# A minibinder against archaeal flavodoxin

The binder covers a largely nonpolar helical surface of an archaeal flavodoxin, along with neighboring loops and charged residues at the rim. All structures and outcomes here are computed rather than measured, and come from evaluating the interfaces of predicted complexes.

Target sequence: MKGLIVYFSRTGRTRRIAEAIQALTGFDMDEIKEAKGRGGPIGWLKSGMESTRKMLPQIENLQHDQSSYDLVVIGTPIWASNMSSPVRAYVTKHGSEIKKAALFCTGDGDEPEKAFAPITELLGNEPIATMGLIGEEREGETATQRIQAFVANLAS

Starting binder, 66 residues: NLKYLRQFLKYVEKRLRRLQRSPKRNDPKNKKEIKLLEKVIKKLEKQLHHGHHHHHDHDLLDLLDQ

Predicted structure:
Amino acid sequence: MKGLIVYFSRTGRTRRIAEAIQALTGFDMDEIKEAKGRGGPIGWLKSGMESTRKMLPQIENLQHDQSSYDLVVIGTPIWASNMSSPVRAYVTKHGSEIKKAALFCTGDGDEPEKAFAPITELLGNEPIATMGLIGEEREGETATQRIQAFVANLAS
Amino acid sequence: NLKYLRQFLKYVEKRLRRLQRSPKRNDPKNKKEIKLLEKVIKKLEKQLHHGHHHHHDHDLLDLLDQ
């Protein structure tokens, strides 16, 4: 199975999970990057406002063509009970090029489905697997076991 | 519509409460962030009270673009 991991990460939490998935799968990987930084309290506020308003920030071109992969694994932090706005921009622009998707998200106390449902709506197809890592689940043995289970479900 | 303003207000209020309950709430960076969040909450509450969120979007964007 030829897979691609595409993710956005503001603080590195989502990146660490994407890297663990890559280590287990050997998939290619792209980080969604923006022209503007999101550091500090102003960056945090912009992230929340953009997500609640469903804004589409400018994102840089990715290195890989998602249409050439059997599976695209999409990773997002949860911002204000939604996908992050850079992931919204990616899925809006490229979702029709994706045949099969799997989704993961990171958050602090939110419900993962609040990020997954709008992504699924934009894609038009159900993901083959989903994983939400919330709070303490993002680290340690719990994270390792959850990631291993998620990766095992990608072969279905 | 006012739905996204209420959602964003809840988002900002949650962050403020976390910072105010932190043992480090008096650190200079955290005090500065608390003041910023209070200012944003006041602007959002004014928008919700008047129902004119389009006019106040410029004020929030100006604040956030700094």

From the binder's first helix, F8 and Y11 lie along the target stretch from W44 to T52. The second helix gathers L36, L37 and V40 around target L45, and the third sets L61 and L64 against target M49. Binder R18, D57 and D65 form salt bridges with target D108, R53 and K46, respectively. Each variant is made by substitution in the best design so far.

## 1. Positions 4, 8 and 57

Here's the takeaway for Y to Q at position 4, F to W at 8 and D to I at 57: predicted binding deteriorates. Originally, Y4 rests on target T52 and R53, F8 covers target G48, M49 and T52, and D57 pairs with R53. The variant cannot be placed reliably, so crowding by tryptophan and loss of the charge pair are only possible causes.

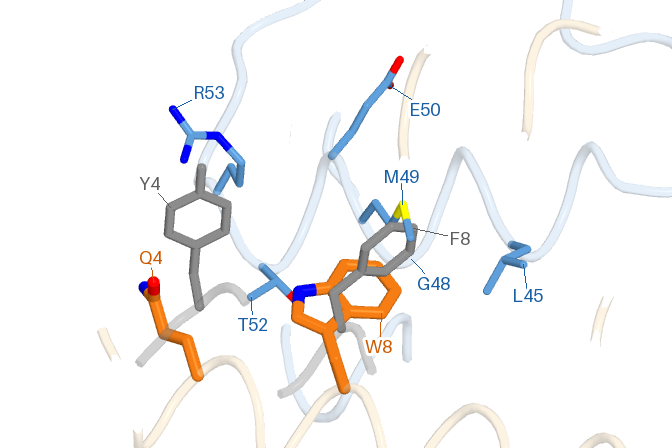
F to W at position 8 and Y to Q at 4, with old side chains gray, new ones orange, and target residues including M49, T52 and R53 blue. Dashes in these pictures mark polar contacts in a single prediction; the text counts only contacts that most of the models share.

## 2. Positions 15, 61 and 64

In simulations, the variant with R to P at position 15, L to I at 61 and L to F at 64 is predicted to bind less favorably than the starting design. R15 originally meets target W44, and both leucines meet target M49. The new arrangement is uncertain, though proline may disrupt the first helix.

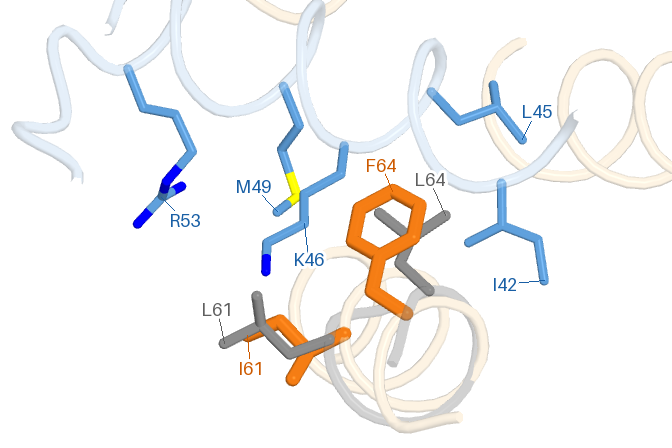
L to F at position 64 and L to I at 61, near target L45, K46 and M49.

## 3. Position 37

Checked in silico, L to K at position 37 looks like a downgrade. L37 sits against target L45, while the lysine has no dependable placement. A charge is probably poorly tolerated in this leucine cluster.

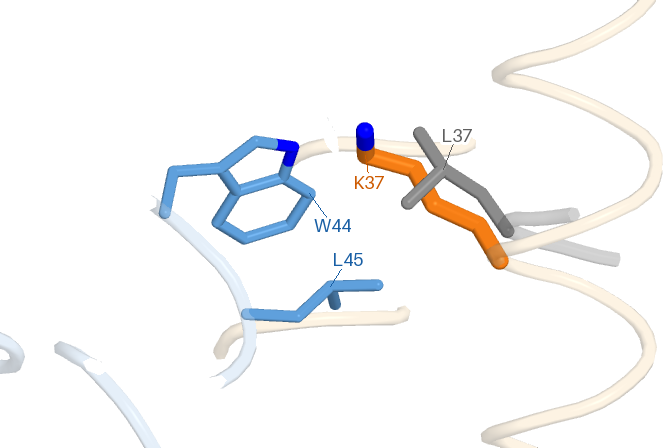
L to K at position 37, beside target W44 and L45.

## 4. Position 61

Predicted affinity after L to M at position 61 stands about level with that of the starting design. Both side chains contact target M49, suggesting that either nonpolar shape serves. L61 stays.

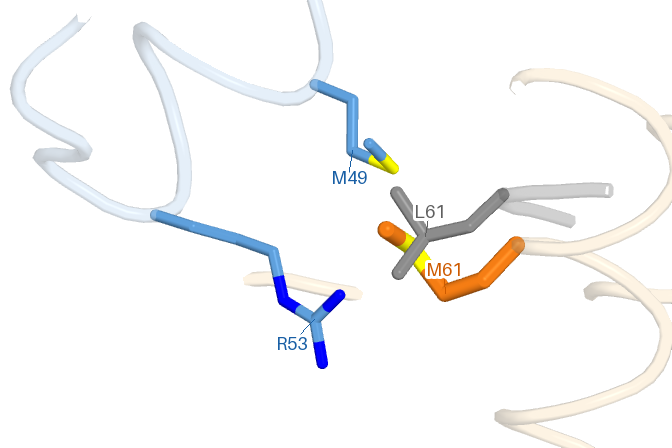
L to M at position 61, with target M49 and R53.

## 5. Positions 11, 15 and 33

For Y to L at position 11, R to E at 15 and E to Q at 33, the takeaway is that modelled binding deteriorates. Y11 originally hydrogen-bonds to target W44 and lies against W44, G48 and A80. R15 also meets W44, and E33 touches target P41. No trustworthy geometry emerges, but removing both a ring and a positive charge beside W44 may be costly.

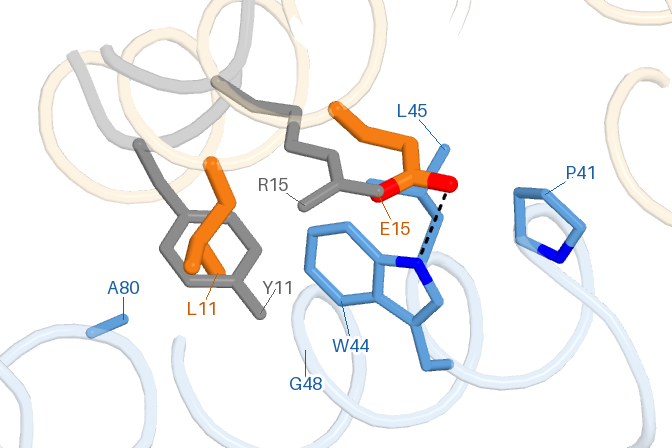
Y to L at position 11 and R to E at 15, near target W44, G48 and A80.

## 6. Position 57

In the simulated complex, the variant with D to E at position 57 is expected to bind about as favorably as the starting design. Glutamate keeps the charge that pairs with target R53, although the model is too uncertain to confirm a bridge. The substitution is not adopted here.

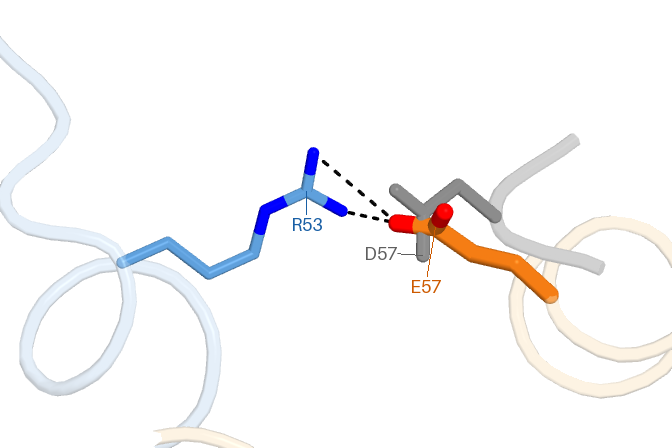
D to E at position 57, opposite target R53.

## 7. Position 15

R to Q at position 15 looks like a downgrade in silico. Arginine lies against target W44, and glutamine's contacts are unresolved. A long, positively charged side chain may suit the electron-rich tryptophan ring better than a shorter, neutral amide does.

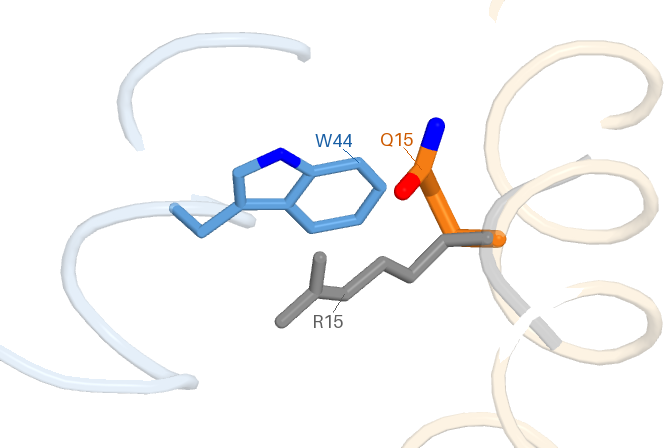
R to Q at position 15 beside target W44, with the variant overlaid on the earlier design's pose.

## 8. Positions 8, 36 and 61

Computed affinity after F to L at position 8, L to Q at 36 and L to G at 61 falls below that of the starting design. F8 and L61 originally share target M49, while L36 meets target P41, I42 and L45. The variant's fit is unclear, but all three helices give up nonpolar surface, a plausible cause.

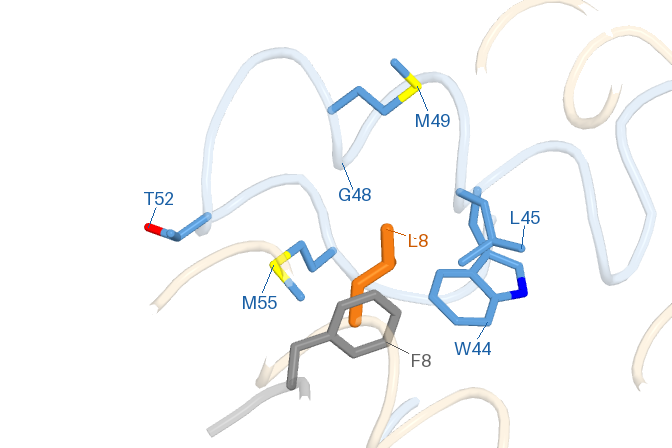
F to L at position 8, facing target G48, M49 and T52.

## 9. Positions 14, 33 and 61

The takeaway for K to Q at position 14, E to Y at 33 and L to V at 61 is that predicted binding weakens. Beforehand, K14 grazes target D110, E33 meets target P41 and L61 meets target M49. With no reliable new structure, the contacts do not explain the loss.

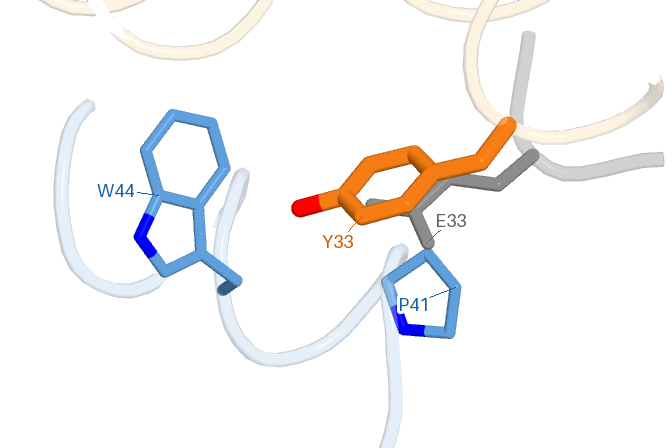
E to Y at position 33, near target P41 and W44.

## 10. Positions 8, 18 and 36

Simulated with the target, the variant with F to I at position 8, R to H at 18 and L to P at 36 is predicted to bind less favorably than the starting design. It removes the ring over target G48, the arginine paired with target D108 and a leucine against target I42. Its placement is doubtful, and proline may also distort the second helix.

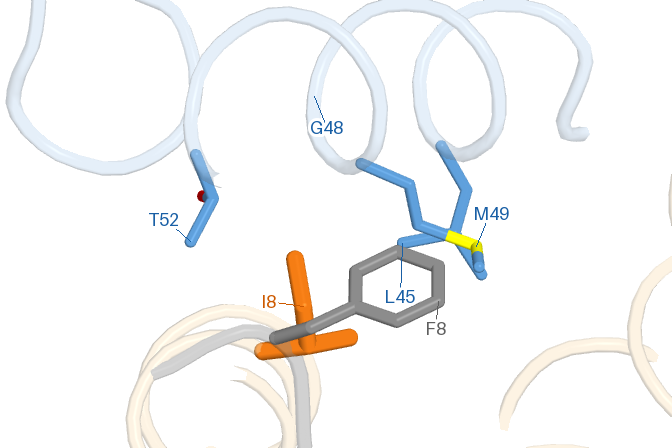
F to I at position 8, with target G48, M49 and T52.

## 11. Position 11

Checked in silico, Y to W at position 11 looks like a large upgrade. Tyrosine's hydrogen bond to target W44 disappears, but tryptophan keeps the contacts with target W44, G48 and A80 and adds S47. Glycine has no side chain, so the broader ring probably fills the space over G48 more fully. This becomes the best design so far.

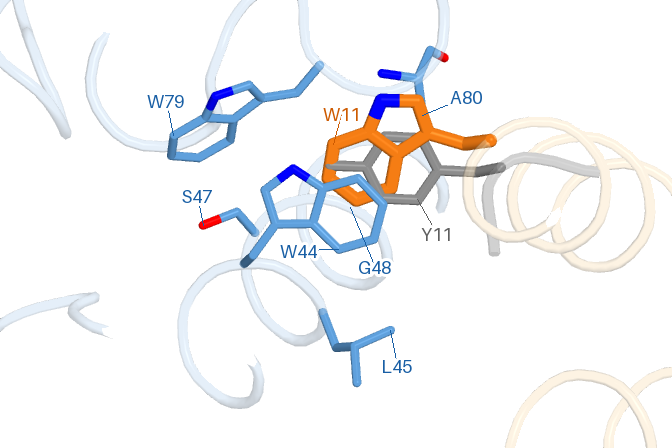
Y to W at position 11, among target W44, S47, G48 and A80.

## 12. Position 57

Expected affinity after D to E at position 57, now alongside W11, stands roughly level with that of the best design so far. Here D57 only brushes target R53, whereas the longer glutamate forms a salt bridge. Competition from water may limit that bridge's value. The design stays as it is.

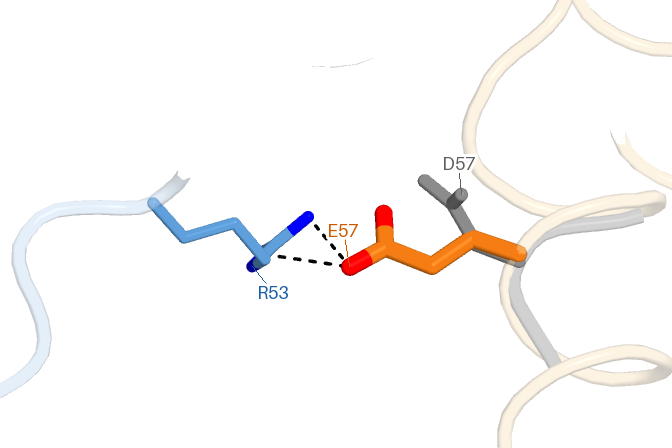
D to E at position 57, next to target R53.

## 13. Positions 14, 15 and 64

Here's the takeaway for K to I at position 14, R to F at 15 and L to N at 64: predicted binding deteriorates sharply. Beforehand, K14 skims the target's D108–D110 loop, R15 meets target W44, and L64 lies against target L45, K46 and M49. The new contacts are unknown. Lost positive charge and a polar amide facing a nonpolar patch could both contribute.

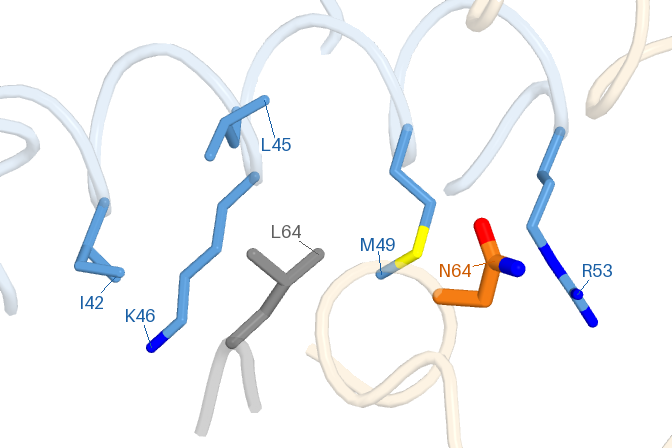
L to N at position 64 near target L45, K46 and M49, with the variant superimposed on the earlier design's pose.

## 14. Positions 4, 15 and 57

In simulations, the variant with Y to M at position 4, R to K at 15 and D to E at 57 is predicted to bind more favorably than the best design so far. M4 keeps tyrosine's contacts with target T52 and R53, K15 stays on target W44, and E57 turns a glancing contact with R53 into a salt bridge. That bridge alone makes little difference in variant 12, so the gain may involve the other substitutions or the combination. All three carry forward.

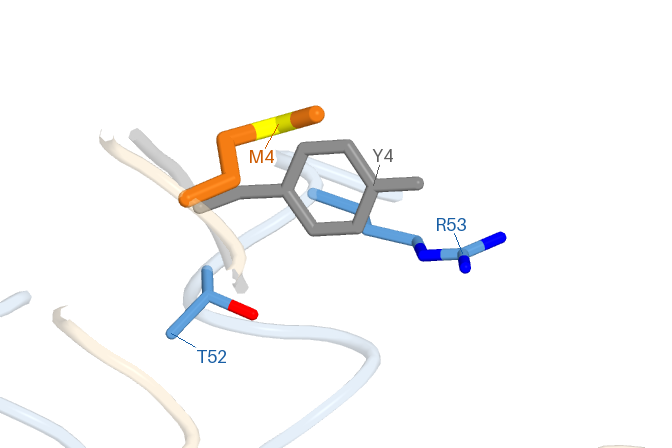
Y to M at position 4, against target T52 and R53.

## 15. Positions 8, 14 and 64

Together, F to M at position 8, K to N at 14 and L to F at 64 look like a major downgrade in silico. M8 still reaches target G48 and M49 but loses L45 and T52, and N14 gives up a salt bridge to target D110. F64 keeps leucine's neighbors but loses a backbone hydrogen bond to target K46. Binder V12 also parts from L45, suggesting a general loosening.

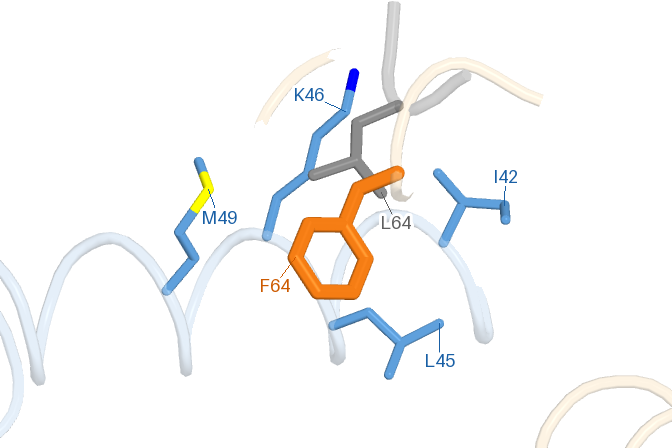
L to F at position 64, beside target L45, K46 and M49.

## 16. Positions 7, 8 and 18

Modelled affinity after Q to F at position 7, F to M at 8 and R to K at 18 stands far below that of the best design so far. Beforehand, Q7 touches target T52 and hydrogen-bonds to the backbone of target A80, while R18 pairs with target D108. The variant has no dependable placement. It shares the loss of the F8 ring with variant 15, which is suggestive but does not isolate the cause.

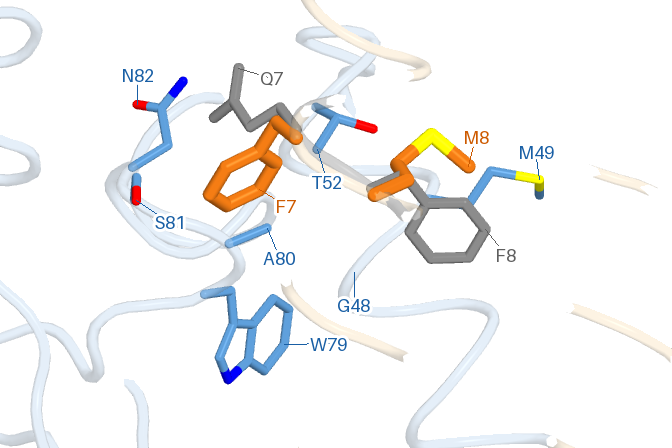
F to M at position 8 and Q to F at 7 near target M49, T52 and A80, with the variant laid over the earlier design's pose.

## 17. Positions 4, 7 and 14

For M to P at position 4, Q to N at 7 and K to R at 14, the takeaway is that predicted binding improves. P4 leaves target R53 and only grazes target T52. N7 trades T52 and the hydrogen bond to target A80 for contact with target S81. R14 lies along target D108 and G109 instead of bridging to D110, and binder F8 loses touch with target L45.

These contacts do not readily explain the gain, though proline is generally easier to accommodate near the start of a helix. All three substitutions carry forward.

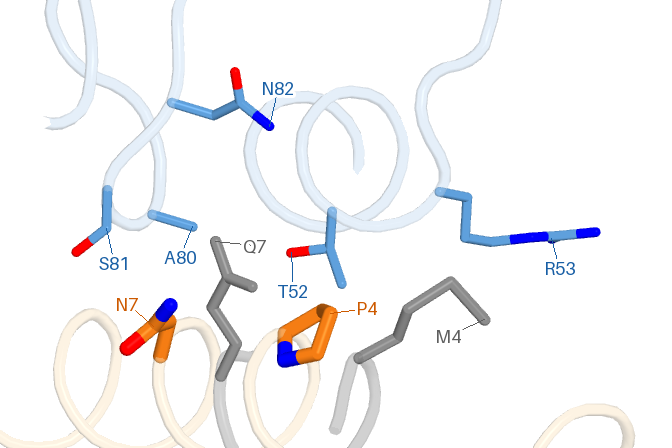
Q to N at position 7 and M to P at 4, with target T52, R53, A80 and S81.

## 18. Positions 11, 15 and 37

In the simulated complex, the variant with W to F at position 11, K to I at 15 and L to I at 37 is expected to bind far less favorably than the best design so far. Beforehand, W11 spans target W44, G48, W79 and A80, K15 meets W44, and L37 meets target L45. The new geometry is unresolved. A smaller ring may underfill the site, and isoleucine's branching near the backbone may suit the helices less well.

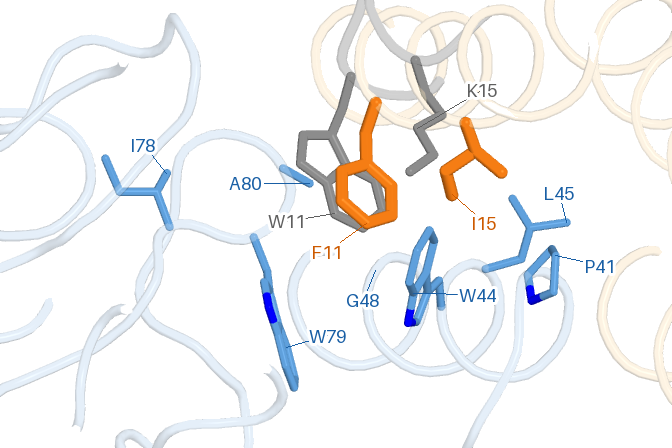
W to F at position 11 and K to I at 15, near target W44, G48, W79 and A80.

## 19. Position 15

Checked in silico, K to R at position 15 looks like a wash. Both residues rest against target W44, consistent with either long, positive side chain serving there. K15 stays.

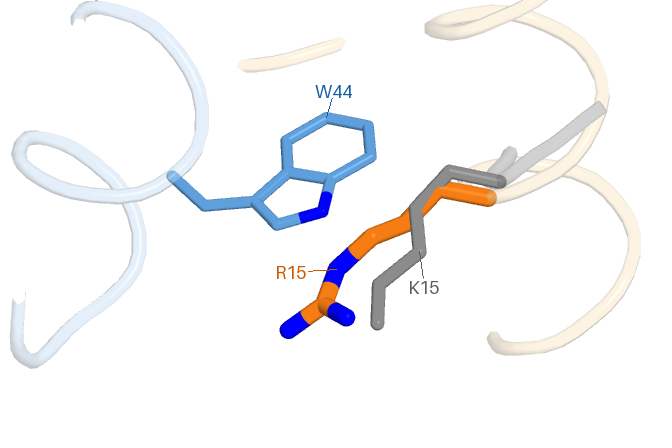
K to R at position 15, alongside target W44.

## The final design and what the target favors

The best design overall is variant 17, predicted to bind far better than the start and modelled with a confident interface. Its substituted residues are P4, N7, W11, R14, K15 and E57.

Final sequence: NLKPLRNFLKWVERKLRRLQRSPKRNDPKNKKEIKLLEKVIKKLEKQLHHGHHHHHEHDLLDLLDQ

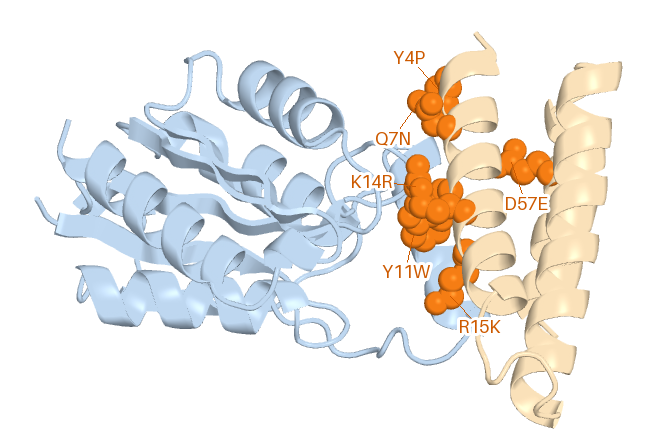
The final complex, with the target pale blue, the binder pale orange and side chains that differ from the start as orange spheres.

The predictions favor aromatic side chains around target G48. Tryptophan at binder position 11, reaching target W44, W79 and A80, is the only substitution to give a gain on its own. Phenylalanine appears to suit position 8, although every replacement comes with other changes.

Around these rings, the models favor nonpolar residues: binder V12, L36, L37 and V40 on target L45, and binder L60, L61 and L64 on target M49, with methionine also accepted at 61. Position 15 does best with lysine or arginine against target W44. At the rim, binder R14 and R18 meet target D108, while binder E57 and D65 pair with target R53 and K46, though gaining the bridge at 57 does little by itself.

The predictions argue against lysine at 37 and glutamine at 15. Less directly, from combined substitutions, they also discourage smaller side chains at 8 and 11, polar residues at 36 and 64, and proline in the middle of a helix.